# Editing an antibody against a Chitinophagaceae peptidylprolyl isomerase

The target is a peptidylprolyl isomerase from Chitinophagaceae, possibly a single domain of the protein. The site of interest spans strands, loops and helices, and mixes hydrophobic side chains with polar and charged ones.

Target sequence: MLVANNTIVSLRYVMKNDAGEIMEDNTNTAPYNYLHGSGNLMPALEDAMTGLSKGEAKTFSIADKLLNGIFHFDVIIDDVRPASAKEIASGFPAKKITTDDCGTDCCC

The binder is an antibody Fv, with heavy (HC) and light (LC) chains each numbered sequentially.

Starting design: VH: EVQLQESGPSLVKPSQTLSLTCSVTGDSIKDDEWSWIRKFPGNKLEYMGYIEGLIFINYHPSLKSRISITRDTSKNQYYLQLNSVTTEDTATYYCASGFYGVWGAGTTVTVSS VL: DIVLTQSPATLSVTPGDSVSLSCRASQSVDKDLHWYQQKSHESPRLLIKYASERLSGIPSRFSGSGSGTDFTLSINSVETEDFGMYFCQQEWSKHWTFGGGTKLEIK

Computed backbone of the complex, before any changes:
Amino acid sequence: MLVANNTIVSLRYVMKNDAGEIMEDNTNTAPYNYLHGSGNLMPALEDAMTGLSKGEAKTFSIADKLLNGIFHFDVIIDDVRPASAKEIASGFPAKKITTDDCGTDCCC
Amino acid sequence: EVQLQESGPSLVKPSQTLSLTCSVTGDSIKDDEWSWIRKFPGNKLEYMGYIEGLIFINYHPSLKSRISITRDTSKNQYYLQLNSVTTEDTATYYCASGFYGVWGAGTTVTVSS
Amino acid sequence: DIVLTQSPATLSVTPGDSVSLSCRASQSVDKDLHWYQQKSHESPRLLIKYASERLSGIPSRFSGSGSGTDFTLSINSVETEDFGMYFCQQEWSKHWTFGGGTKLEIK
Repeated sequence: MLVANNTIVSLRYVMKNDAGEIMEDNTNTAPYNYLHGSGNLMPALEDAMTGLSKGEAKTFSIADKLLNGIFHFDVIIDDVRPASAKEIASGFPAKKITTDDCGTDCCC
Repeated sequence: EVQLQESGPSLVKPSQTLSLTCSVTGDSIKDDEWSWIRKFPGNKLEYMGYIEGLIFINYHPSLKSRISITRDTSKNQYYLQLNSVTTEDTATYYCASGFYGVWGAGTTVTVSS
Repeated sequence: DIVLTQSPATLSVTPGDSVSLSCRASQSVDKDLHWYQQKSHESPRLLIKYASERLSGIPSRFSGSGSGTDFTLSINSVETEDFGMYFCQQEWSKHWTFGGGTKLEIK
């Protein structure tokens, strides 16, 4: 499965500024999940990850006008799966929506 | 317990950039959705946008060309910048946590020449 | 964007009356609809999440119902502290939106 529009991507990364200072690092926490192509991620970061597969790593740099700088990324794709129709319509991964639907009224 | 406090200017001239700070206490800003909401005269609320970390960003489409939300985890603060303001940007601005459902007290900003 | 239409715009009542406030969504938001109260000079307070789940500390006279496009906030036996603005908000989509509000005022 390749990272593409309408896939749910599980992402780990380290983001550094040009001085080498770590700005963000989620490698020691749960991976972030997002819907690829939804506009929720920096466009250049989303573009750089397109076509990667589960377990792939990539190192690259992007320039961002809003953050006014050049940032260096080491990314790892933990998982890629197809998004459901509900996920595409909502823009969110199903975990949040599925948990809410099954609430305290689920007799399991 | 999580507390949020807005700070910044109460008066901004048209065409300038509005800059506000949200100071967060009681938890780290790393793991939540941190948002800005504003209330116009006439009691209409607008969700301006939110961030989660530096790379997950969601802005209201009408503001997309002139809004920026950023953070500084070392200060446990996040920020709003709104460029090219007009008198229609006069509002009370709130910062809020998505996870805790807690809002700041709000800060009133007037845009006037 | 998902438009939330609240009605009525203003509701004038006497304490002790029971009232219902309406919120209608332009498309289905399932149960991802929240209700807020805002009194004068205060920040908004979340009352009901996910259409019907009352938050801890919110009086039982407040209740919410609905799903899809039609939602109702009910207040049984309005008290003087209940007067103020009430807003609905959807979080079904990533572009969260608010309704225009209902002002609950003393008659």

All structures and binding outcomes here come from computer modelling, and none has been tested experimentally. The start is the first running best. It has no reliable modelled placement on the target, so its contacts are unknown.

## Design 1: HC leucine 54 to asparagine, LC glutamate 91 to threonine

Q: These edits make CDR-H2 more polar and remove a charge from CDR-L3. Neither old residue has known contacts. What happens?

A: Predicted affinity stays about level, and the start remains the running best. The binder's placement is still uncertain.

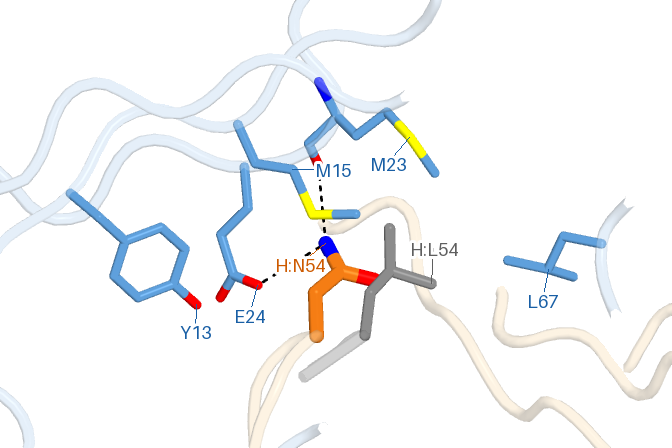
HC leucine 54 to asparagine near target Met15, Met23 and Glu24, with the old side chain gray, the new one orange and target residues blue. In every panel, a dashed line is a polar contact in that particular model; a bond that most other predictions lack is treated as absent in the text.

## Design 2: HC isoleucine 55 to valine

Q: HC Ile55, in CDR-H2, has no established partner. What does trimming one carbon do?

A: Predicted affinity is essentially unchanged, and the edit is not kept. No clear pose emerges, but valine's similar branched, hydrophobic character may explain the tolerance.

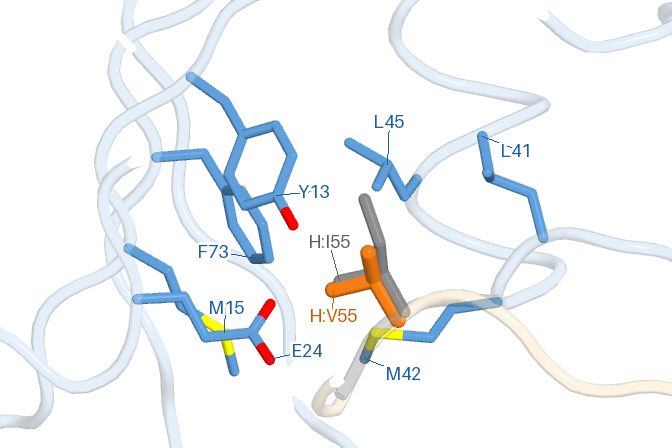
HC isoleucine 55 to valine, with target Tyr13, Leu41, Leu45 and Phe73.

## Design 3: LC tryptophan 92 to glutamine

Q: LC Trp92, in CDR-L3, has no known contacts. How does a smaller, polar side chain fare?

A: Predicted affinity falls, so tryptophan stays. The pose is unresolved, though losing a broad aromatic surface could be the cost.

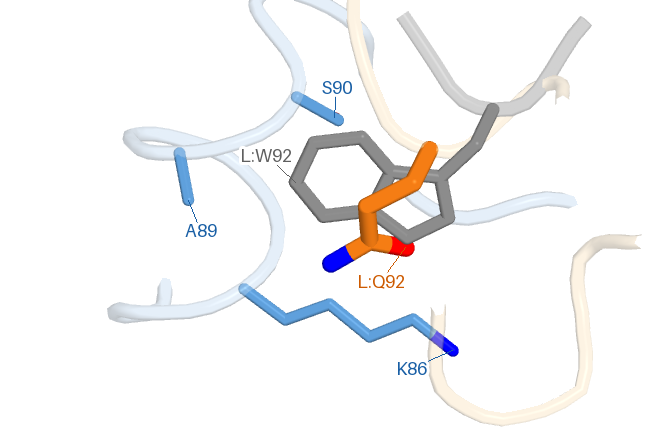
LC tryptophan 92 to glutamine, with target Lys86, Ala89 and Ser90.

## Design 4: HC isoleucine 55 to lysine

Q: What follows when HC Ile55, its neighbors unknown, gives way to a long, positively charged side chain?

A: Predicted affinity decreases, and the edit is dropped. No contacts can be trusted, but the contrast with valine suggests a preference for hydrophobic residues here.

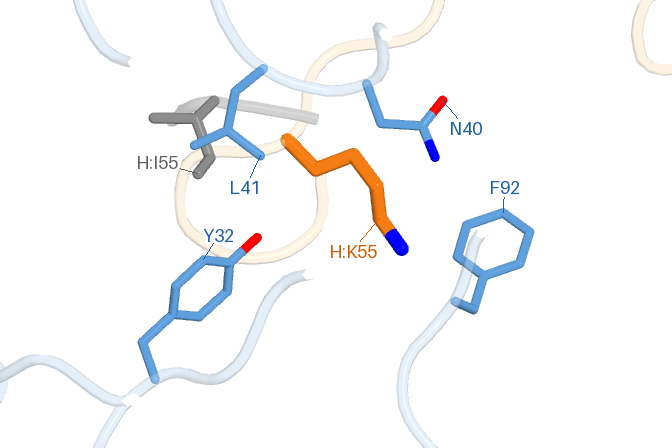
HC isoleucine 55 to lysine, the old binder overlaid on the new pose, with target Tyr32, Asn40, Leu41 and Phe92.

## Design 5: HC isoleucine 55 to threonine, LC lysine 94 to arginine

Q: One edit adds a hydroxyl to CDR-H2, while the other keeps a positive charge in CDR-L3. Neither original has defined contacts. What is the result?

A: The pair lowers predicted affinity and is discarded. Placement remains uncertain. Polarity at HC 55 may be unwelcome, but either edit could be responsible.

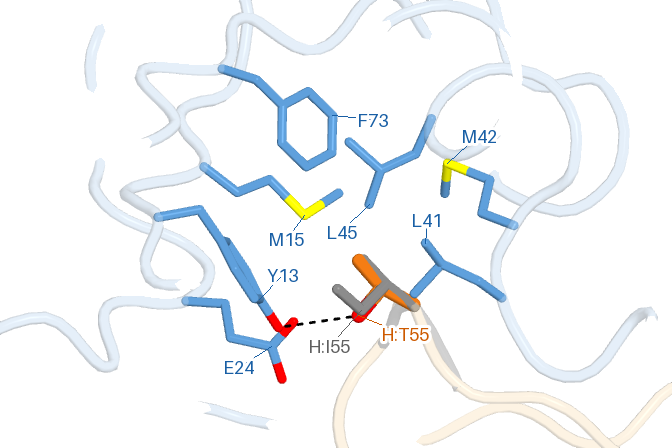
HC isoleucine 55 to threonine, with target Tyr13, Leu41, Leu45 and Phe73.

## Design 6: HC isoleucine 57 to valine, LC tyrosine 50 to leucine

Q: Side chains shrink in CDR-H2 and CDR-L2, both at positions without known partners. Which way does the prediction go?

A: Predicted affinity falls, and neither edit is kept. With two edits and no dependable pose, the cause is unclear.

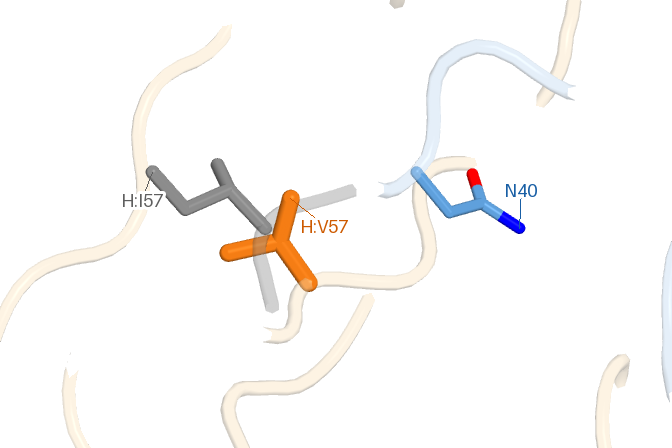
HC isoleucine 57 to valine, with target Asn40.

## Design 7: LC tryptophan 92 to histidine

Q: The contacts of LC Trp92 are undetermined. How does a smaller aromatic ring compare?

A: Predicted affinity decreases, leaving the running best unchanged. The model again cannot place the binder. Together with glutamine, this suggests that tryptophan's size or hydrophobicity matters.

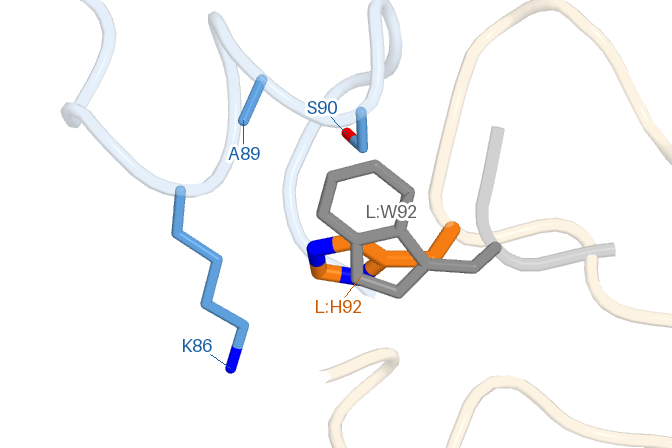
LC tryptophan 92 to histidine, with target Lys86, Ala89 and Ser90.

## Design 8: HC isoleucine 57 to valine

Q: HC Ile57 has no assigned contacts. What does shortening it do on its own?

A: Predicted affinity falls, so isoleucine stays. The pose is still unsettled, but this position seems more sensitive to a lost carbon than HC 55.

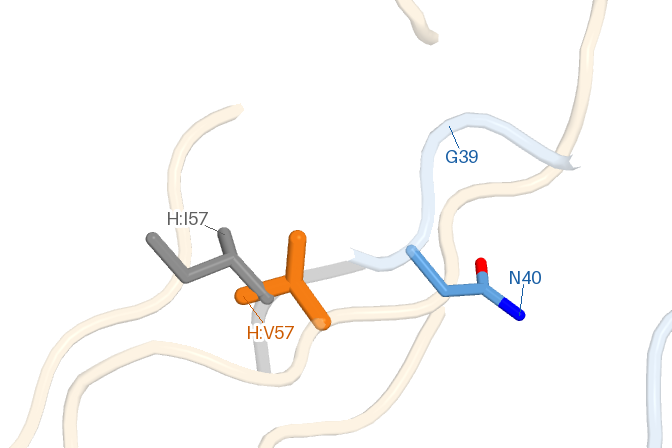
HC isoleucine 57 to valine, with target Gly39 and Asn40.

## Design 9: LC serine 93 to leucine

Q: LC Ser93, in CDR-L3, has no known partner. What does hydrophobic bulk do here?

A: Predicted affinity holds roughly steady, and serine is retained. Leucine brings no dependable pose.

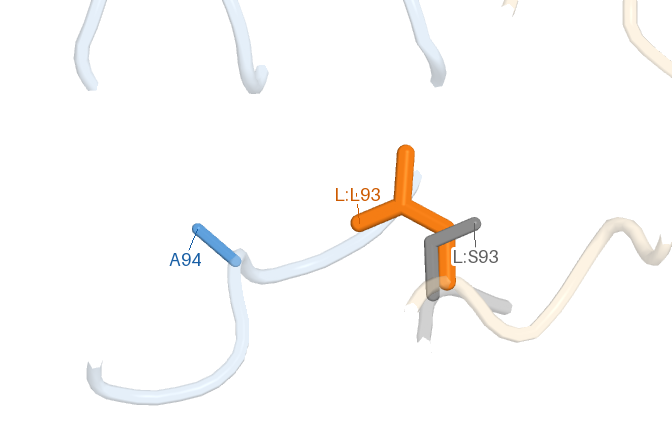
LC serine 93 to leucine, the old binder overlaid on the new pose, with target Ala94.

## Design 10: HC leucine 54 to serine, LC lysine 94 to aspartate

Q: CDR-H2 gains a small polar residue and a CDR-L3 charge is reversed, both where contacts are unknown. How does the design fare?

A: Predicted affinity decreases, and both edits are dropped. The binder stays unplaced, and their effects cannot be separated.

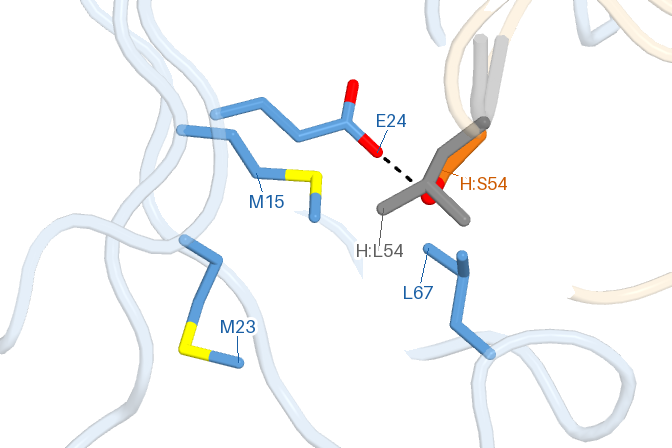
HC leucine 54 to serine, with target Met15, Met23, Glu24 and Leu67.

## Design 11: HC leucine 54 to aspartate, HC phenylalanine 56 to tyrosine

Q: Two hydrophobic CDR-H2 residues without established partners gain a charge and a hydroxyl, respectively. What happens?

A: Predicted affinity falls, so the start remains the running best. The loop may prefer to stay hydrophobic, though no reliable pose supports this.

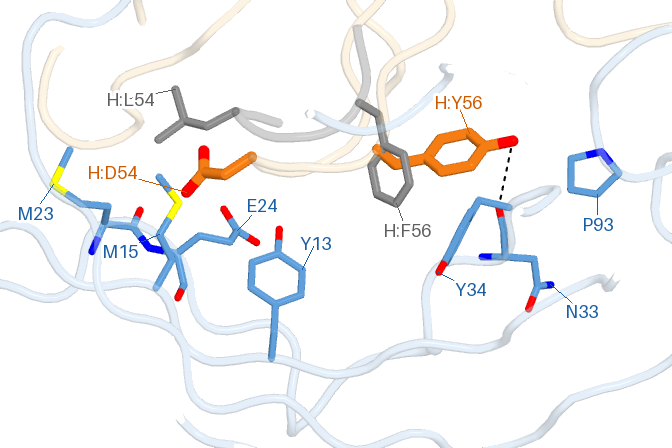
HC leucine 54 to aspartate and HC phenylalanine 56 to tyrosine, with target Met15, Met23, Glu24 and Tyr34.

## Design 12: LC tyrosine 50 to lysine, LC lysine 94 to isoleucine

Q: CDR-L2 gains a positive charge, while CDR-L3 trades one for a hydrophobic branch. Neither old residue has known contacts. What is the result?

A: Predicted affinity rises, and this becomes the running best, now with a well-defined pose. LC Ile94 rests against target Asn40, Gly91 and Phe92, and its backbone hydrogen-bonds to that of target Ser90. LC Lys50 makes no lasting contact. Hydrophobic packing by the isoleucine is a plausible cause, but the edits arrive together, so neither can take sole credit.

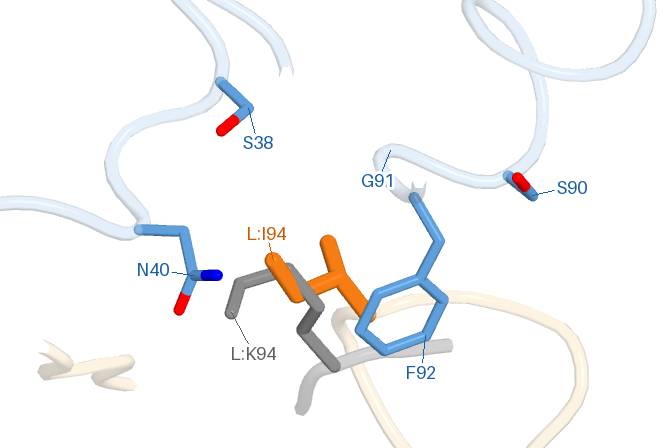
LC lysine 94 to isoleucine, with target Asn40, Ser90, Gly91 and Phe92.

## Design 13: LC isoleucine 94 to leucine

Q: LC Ile94 touches target Asn40, Gly91 and Phe92 and shares a backbone hydrogen bond with target Ser90. How does its isomer compare?

A: Predicted affinity decreases, so isoleucine stays. The well-defined pose is lost. Since the two are similarly hydrophobic, shape probably matters: isoleucine branches closer to the backbone, which may fit this surface or steady the loop.

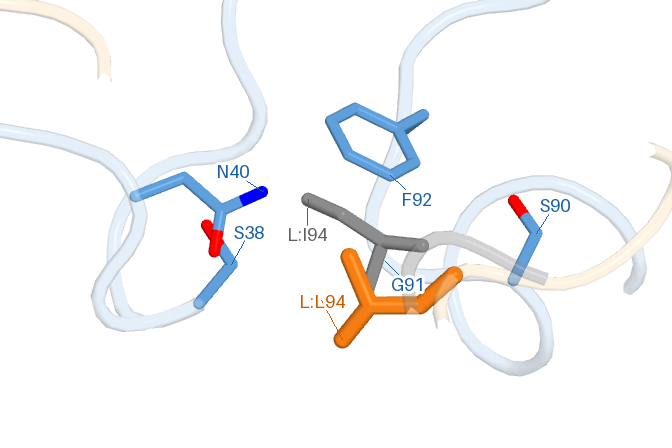
LC isoleucine 94 to leucine, with target Asn40, Ser90, Gly91 and Phe92.

## Design 14: HC leucine 54 to tyrosine

Q: In the running best, HC Leu54 lies against target Met15, Met23 and Glu24, with a backbone hydrogen bond to that glutamate. What does an aromatic ring do here?

A: Predicted affinity increases sharply, giving a new running best. HC Tyr54 keeps those contacts and also reaches target Leu67. Elsewhere, HC Tyr50 and the backbone of HC Ile57 gain hydrogen bonds to target Asn40. The ring probably covers the methionine and leucine patch more fully, seating the whole loop better.

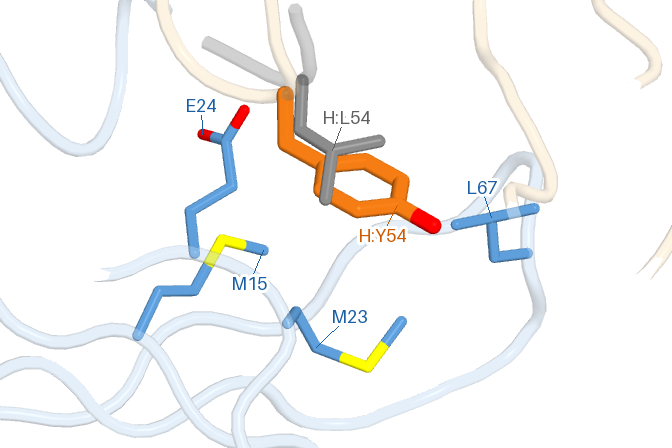
HC leucine 54 to tyrosine, with target Met15, Met23, Glu24 and Leu67.

## Design 15: HC glutamate 33 to arginine, LC aspartate 30 to glutamate

Q: HC Glu33, in CDR-H1, has no persistent target contact, while LC Asp30, in CDR-L1, forms a salt bridge with target Lys86. What follows from reversing the first charge and lengthening the second side chain?

A: Predicted affinity rises, and both edits join the running best. LC Glu30 keeps the salt bridge, and HC Arg33 finds no regular partner. The contacts do not explain the gain, and neither edit is tested alone.

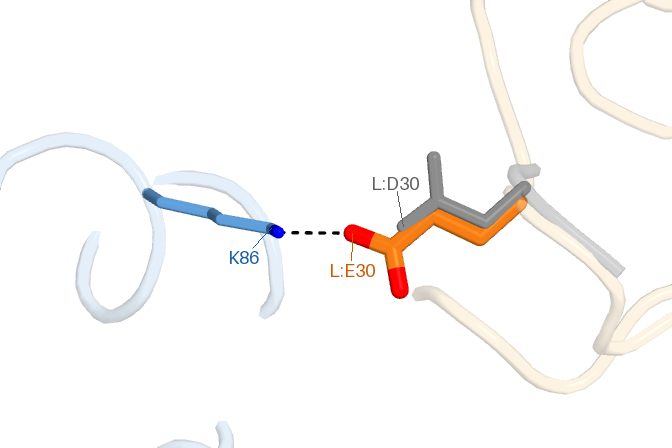
LC aspartate 30 to glutamate, with target Lys86.

## Design 16: LC tryptophan 96 to tyrosine

Q: LC Trp96, in CDR-L3, only grazes target Phe92. How does a smaller aromatic side chain fare?

A: Predicted affinity increases, and the edit is kept. LC Tyr96 settles against target Phe92, probably because its single ring fits the available space better.

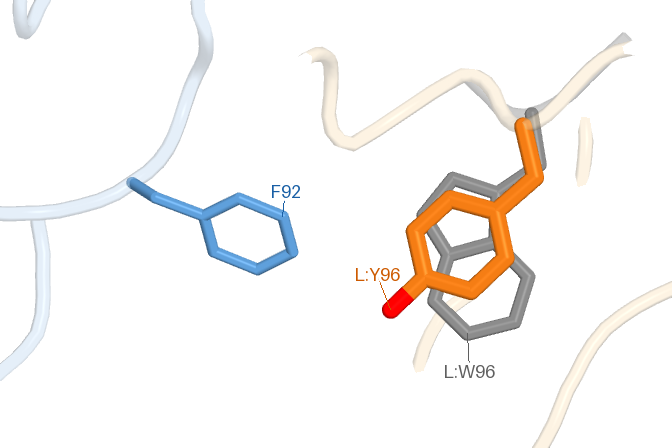
LC tryptophan 96 to tyrosine, with target Phe92.

## The overall best design

Design 16 is the overall best, with a confidently modelled interface and predicted affinity far above the start. It carries HC Arg33 and Tyr54, and LC Glu30, Lys50, Ile94 and Tyr96.

Final design: VH: EVQLQESGPSLVKPSQTLSLTCSVTGDSIKDDRWSWIRKFPGNKLEYMGYIEGYIFINYHPSLKSRISITRDTSKNQYYLQLNSVTTEDTATYYCASGFYGVWGAGTTVTVSS VL: DIVLTQSPATLSVTPGDSVSLSCRASQSVEKDLHWYQQKSHESPRLLIKKASERLSGIPSRFSGSGSGTDFTLSINSVETEDFGMYFCQQEWSIHYTFGGGTKLEIK

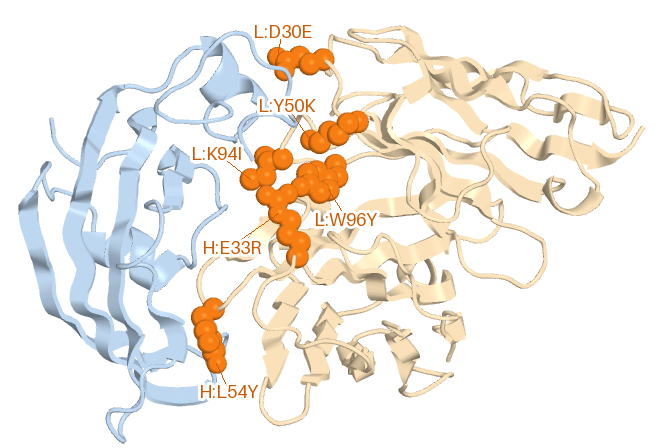
The whole final complex, with the target pale blue, the binder pale orange and side chains that differ from the start as orange spheres.

## What this target wants from a binder

The predictions favor a hydrophobic, aromatic CDR-H2. HC 54 does best as tyrosine, covering target Met15, Met23 and Leu67. HC 55 suits a branched hydrophobic residue, with isoleucine meeting target Tyr13, Leu41, Leu45 and Phe73. HC Phe56 rests on target Tyr32, Asn40 and Leu41, while HC Ile57 contacts target Leu41, Met42 and Leu66. Hydrogen bonds to target Glu24, Asn40 and Met42 accompany this packing, many through the loop's backbone.

On the light chain, the predictions favor tryptophan at LC 92 against target Lys86, Ala89 and Ser90, and isoleucine at LC 94 with tyrosine at LC 96 around target Phe92. An acidic residue at LC 30 pairs with target Lys86, though its contribution is never isolated.

The predictions argue against lysine at HC 55, valine at HC 57, glutamine or histidine at LC 92, and leucine at LC 94. Serine or aspartate at HC 54, threonine at HC 55 and tyrosine at HC 56 are also suspect, but appear only in paired edits.